The target was an ATP-binding cassette domain-containing protein from Lactobacillaceae, possibly a single domain of it. The site combined a helical surface with neighboring loops, and the binder was a nanobody, numbered sequentially along its chain.

Target sequence: MAENIALGNLQQTSQDKIIWAANVAEISKDIEKWPDKYNTKISIDGTLSGGQQQRIAIARALLSSSKIIIFDEATSNLDVMTEQKVINNILQIPGKTFIFIAHRLKVAQQVKEVFVMQDGKIIEHGSHNALLKKHGQYYNFLYN

Starting nanobody: EVQLVESGGGLVQAGGSLRLSCVASGIKYPLYVAAWYRQPPGNERDWVATIEFDDPSYADSVKGRFTVSRDNAKNTLYLQMNSLEPEDTATYYCWDIWNKIWGQGTLVTVSS

Computed backbone of the complex, before any changes:
């Protein structure tokens, strides 16, 4: 049984903090359309899209007190515009380190450092622009 | 219409204290998620402190000397700066992370 990000559990988390996390994850408008809004309990058998599930998971991660947060394919089901908004919102949060593990290379354009992995090894690293100039494997992923 | 206004800057001797204020007006959300940055002369803006609801965070260079706090009733963010050093000389900016608004800055000069 999977538990949601405490959308129905307010004992340890203020509702304003939940609203903020949902806003950063670009899911607040969806939640506000639901009959119970932020008190909604989300079941595994629910009607949530893959993109809605991903944004709720992002919101849950943002409620963590951890200073390092890892997003493993966390935006793969989002359309391009929504993904850009979510990543931009996350990257504005100072004092935390965000690590994105992604197959989609659009995220790489927004981060300070990109690490390209092949066969379990880092084969290139640098900014998006620096890696483009090298015409290496990163370039080939974007244009081939 | 929507504004952040910093105040409390000025000239202070090394070892002294100042309290900066950042007052928000016309904002949609309270200053629940807000930060202080500073820009030393000729340098880039550096992060100083963040308050995320009730959870403060500090840059290593200011830990133990600076305290960030918030008064929601006044829509005001504070930075209490103690044991000031000449290296703390900068323009201090308030950043409202949730409402995505910068203040105009207030200058702090710490003389030796």

All structures and binding outcomes here were predicted by computer, not measured. Every swap was in the binder.

The first candidate, F53D, replaced a CDR2 ring that rested on target D16, K17 and W20. Its predicted affinity trailed the starting design's by a wide margin. No reliable pose emerged, probably because a nonpolar contact with W20 was lost with nothing to replace it.

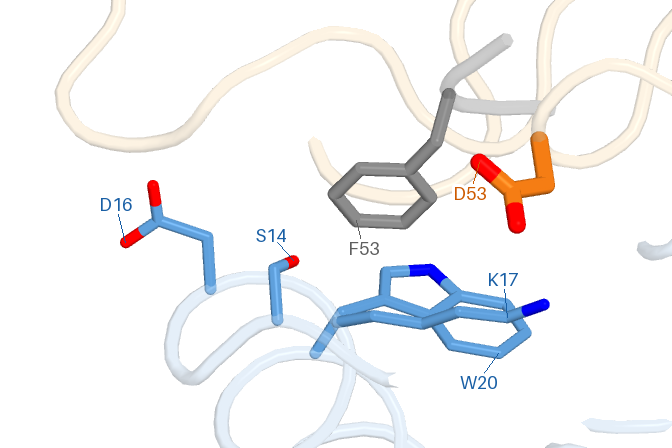
F53D beside target S14, D16, K17 and W20, with the old side chain gray, the new one orange and target residues blue. These views use one predicted model apiece and draw its polar contacts as dashes; the text counts only contacts that most of the models share.

P56I changed a CDR2 proline with no lasting target contact. In the model, it seemed to leave complex formation about where it was. Isoleucine made no steady contact either, although binder Y29 now reached target I19. The starting sequence remained the working design.

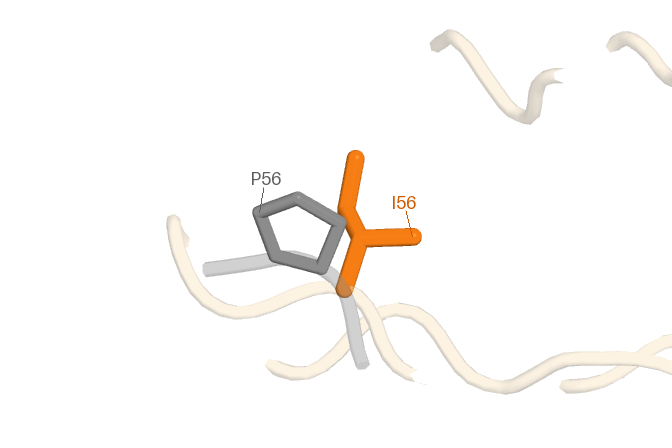
P56I, with no target residue close enough to draw.

Y32H replaced a CDR1 tyrosine that touched and hydrogen-bonded to target D16. It appeared to raise predicted affinity, and was carried forward. Histidine kept both interactions, and binder D55 gained a salt bridge to target K67. The local contacts did not explain the gain.

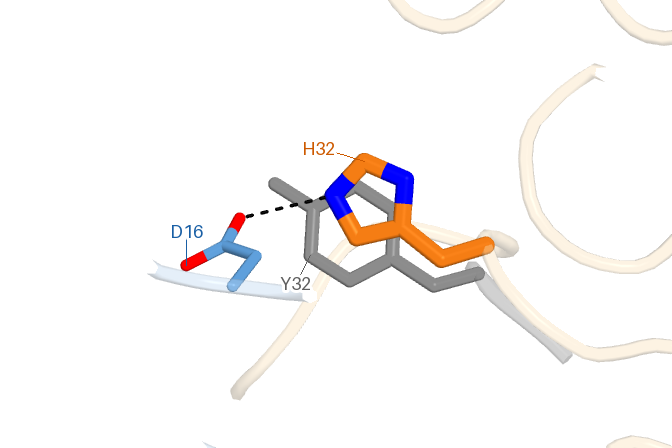
Y32H beside target D16.

F53E again replaced the ring lying against target D16, K17 and W20. The prediction was a large setback, with no dependable pose. The longer acid was apparently no better at covering W20.

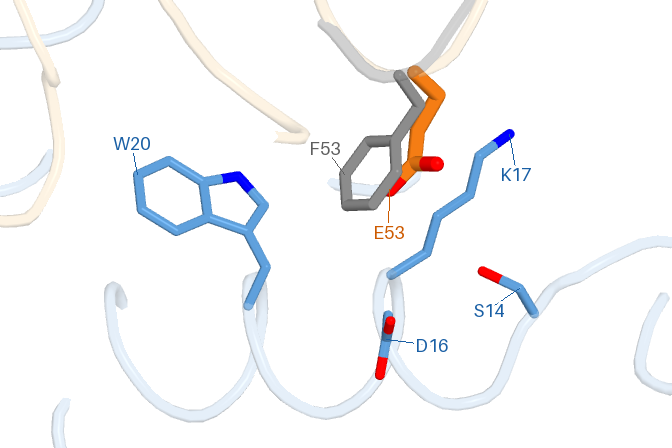
F53E laid onto the earlier pose, beside target S14, D16, K17 and W20.

V33L/T50D/F53Y/W98R altered three residues touching target W20, along with T50, which met target P94. Computed affinity fell far below the working design's. The complex had no settled pose. Charges on nonpolar surfaces may have hurt, but no swap was isolated.

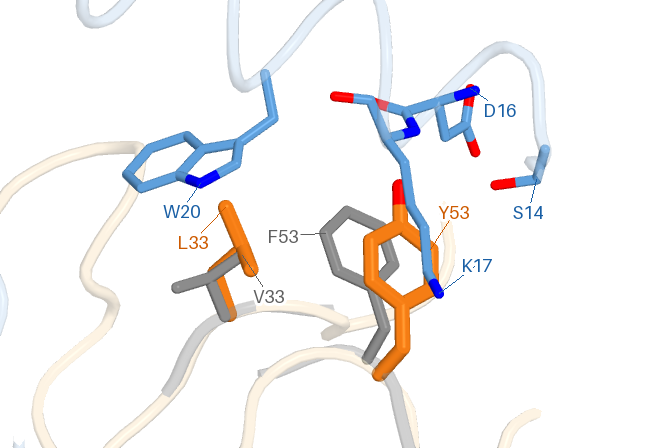
F53Y and V33L laid onto the earlier pose, beside target S14, D16, K17 and W20.

H32K/V33I/S57E/W98H changed the hydrogen-bond partners of target D16 and K67 and two residues against target W20. The model suggested that this strongly disfavored complex formation. Without a credible pose, the loss could not be assigned, though shrinking CDR3's W98 was a plausible contributor.

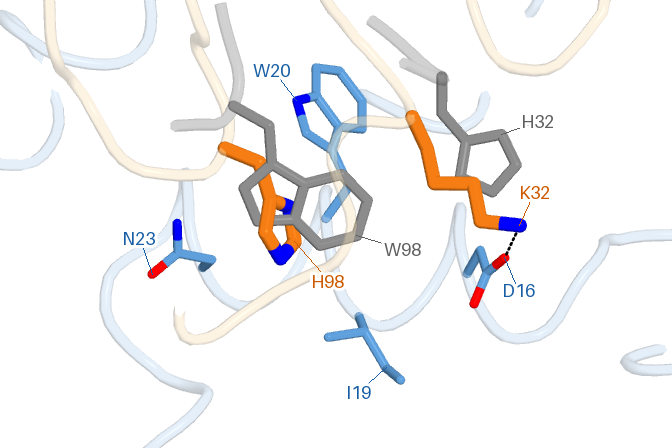
W98H and H32K beside target D16, I19, W20 and N23.

V33S/F53W/D55E/I97V changed three residues touching target W20 and the acid paired with target K67. It appeared to leave predicted affinity much lower. No convincing pose remained, although most of these swaps were chemically conservative.

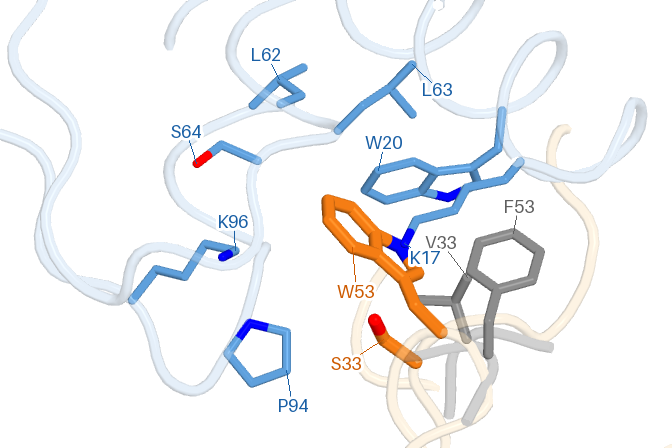
F53W and V33S beside target K17, W20, L62, L63, S64, P94 and K96.

V33F/E52Q/D55Q/W98S replaced two residues on target W20 and the acids bridging to target K96 and K67. This was a major predicted setback. The pose became uncertain, perhaps because salt bridges and W98's broad surface were removed together.

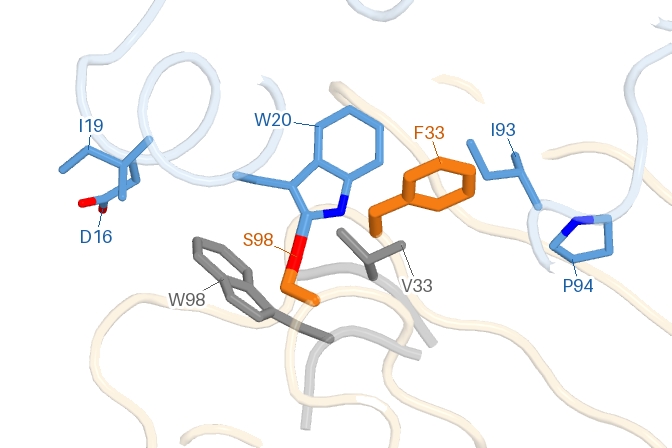
W98S and V33F beside target D16, I19, W20, I93 and P94.

E52L replaced the CDR2 glutamate that formed a salt bridge with target K96. Its modelled affinity exceeded the working design's, and it was kept. Leucine nestled against target I93 and K96. Binder T50 gained a hydrogen bond to the backbone of target P94, while binder S57 lost its bond to target K67. This spot seemed to value nonpolar contact above a charge pair.

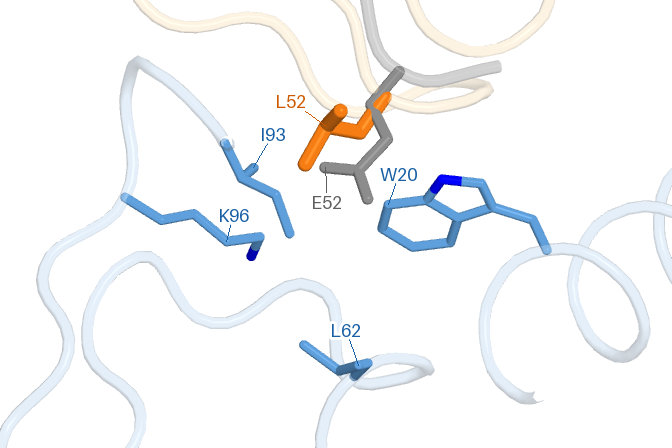
E52L beside target W20, L62, I93 and K96.

W98I replaced the CDR3 tryptophan spanning target I19 and W20. Complex formation was predicted to be heavily disfavored. Isoleucine reached only W20, and binder Y29 also left I19. Binder L52 traded target I93 for W20, and binder S57 regained its hydrogen bond. Hydrophobicity alone seemed insufficient without the indole's breadth.

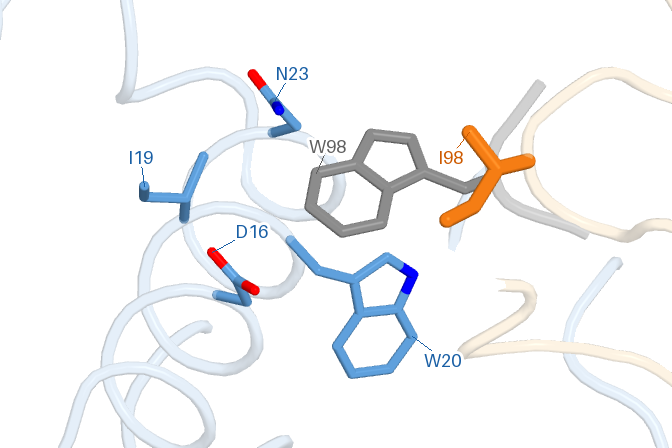
W98I beside target D16, I19, W20 and N23.

V33W/A35Y/T50M/F53Q changed two residues on target W20, an alanine grazing target P94, and the threonine bonded to P94's backbone. Predicted affinity came out far lower. The pose shifted: W33 met target I19, Y35 met target Q92 and P94, M50 touched P94 without the hydrogen bond, and Q53 kept only target D16. Added bulk may have displaced the binder.

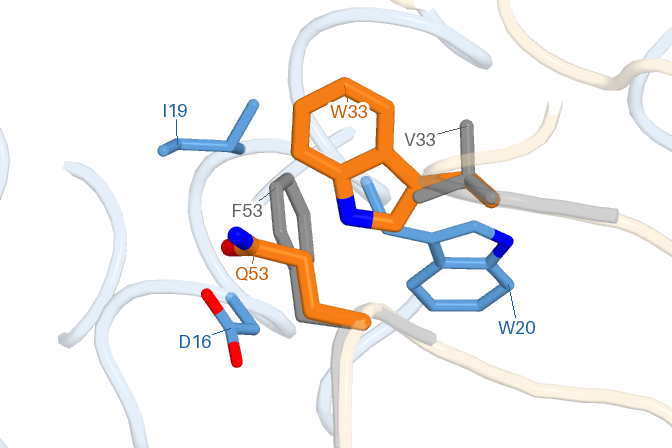
F53Q and V33W beside target D16, I19 and W20, with the old binder laid onto the new pose.

H32L/V33A/F53D/P56I replaced the histidine bonded to target D16, the valine on target W20, the ring across target D16, K17 and W20, and a proline whose backbone now bonded to target K67. The result was a predicted improvement, and it became the working design.

Binder L32 took over the D16, K17 and W20 contacts, while A33 stayed on W20 and L52 joined it. Binder D53 hydrogen-bonded to target S14 and touched K17, and I56 only brushed K67. Binder D54 and D55 gained salt bridges to target K17 and K96, respectively. F53D, so costly alone, was plausibly tolerated because leucine now did the ring's job, though no single swap could be credited.

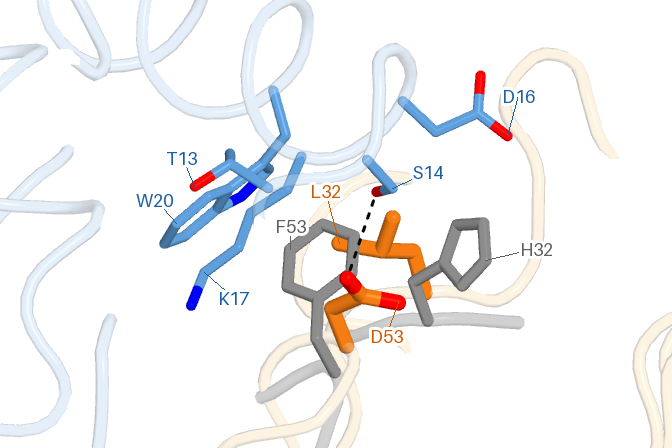
H32L and F53D beside target T13, S14, D16, K17 and W20.

L32N/D53F/D54E/K100R changed that leucine, the acids engaging target S14 and K17, and a CDR3 lysine skimming target N89 and Q92. Its expected affinity trailed the working design's. F53 regained its old contacts, E54 kept the salt bridge, and R100 hydrogen-bonded to N89 and Q92. However, N32 scarcely reached target D16, binder A33 left target W20, and binder L52 left target I93. The new polar bonds apparently could not offset the losses.

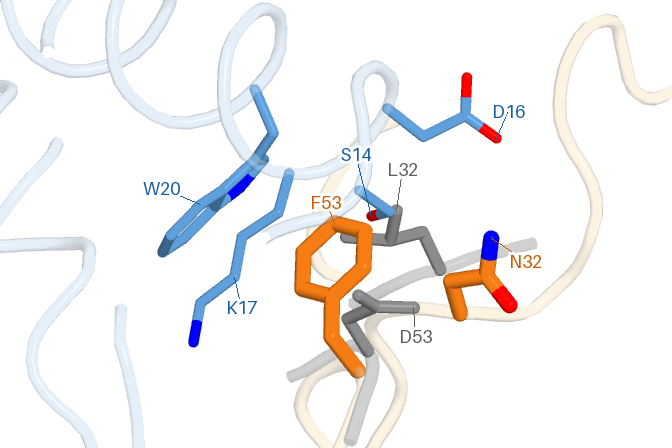
D53F and L32N beside target S14, D16, K17 and W20.

A33I/D53S/D55L/W98M replaced two residues on target W20, the partner of target S14, and the acid bridging target K67 and K96. In the model, this sharply disfavored complex formation. No trustworthy pose was found, and losing either D55's charge or W98's ring could have contributed.

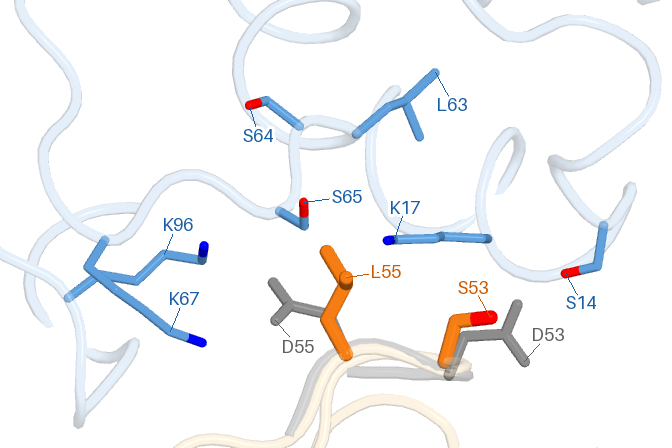
D55L and D53S laid onto the earlier pose, beside target S14, K17, L63, S64, S65, K67 and K96.

D55S changed only the aspartate that touched target S65 and paired with K67 and K96. It left predicted affinity much lower, with no well-defined pose. A neutral serine could not form those salt bridges, suggesting that they anchored CDR2.

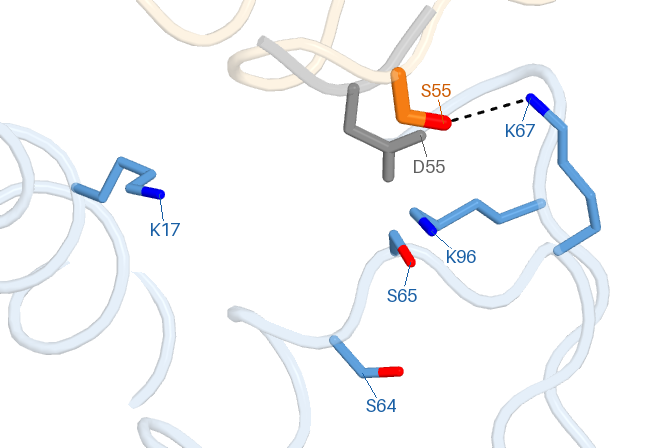
D55S beside target K17, S64, S65, K67 and K96.

S57R replaced a small CDR2 residue lying against target K67. The computed outcome was a large setback, again without a reliable pose. Arginine probably brought too much bulk, and an unwelcome positive charge, near the target's lysines.

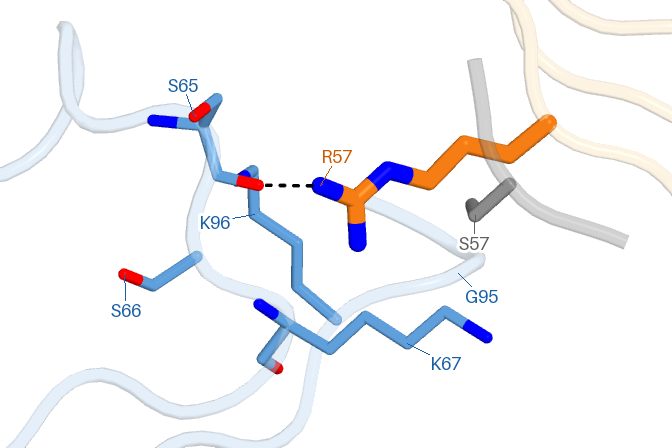
S57R beside target S65, S66, K67, G95 and K96.

The best design overall carried Y32L/V33A/E52L/F53D/P56I. It was predicted to bind far better than the start, with moderate confidence in its interface.

Final nanobody: EVQLVESGGGLVQAGGSLRLSCVASGIKYPLLAAAWYRQPPGNERDWVATILDDDISYADSVKGRFTVSRDNAKNTLYLQMNSLEPEDTATYYCWDIWNKIWGQGTLVTVSS

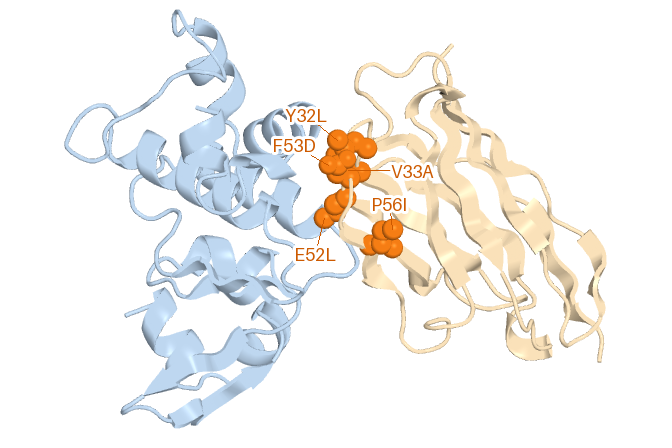
The final complex, with the target pale blue, the binder pale orange and side chains that differ from the start as orange spheres.

The predictions favored nonpolar cover for target I19 and W20: a broad tryptophan at binder 98, leucine at 32 with a small alanine at 33, and leucine at 52 reaching toward target I93. Binder Y37, W47, T50 and I97 surrounded target P94, with T50 bonding to its backbone. Around this core, the favored design placed acids at binder 53 and 54 for target S14 and K17, aspartate at 55 for target K67 and K96, and a small serine at 57. The predictions argued against shrinking W98, neutralizing D55, putting arginine at 57, or making 53 acidic without other nonpolar cover for its patch of the target.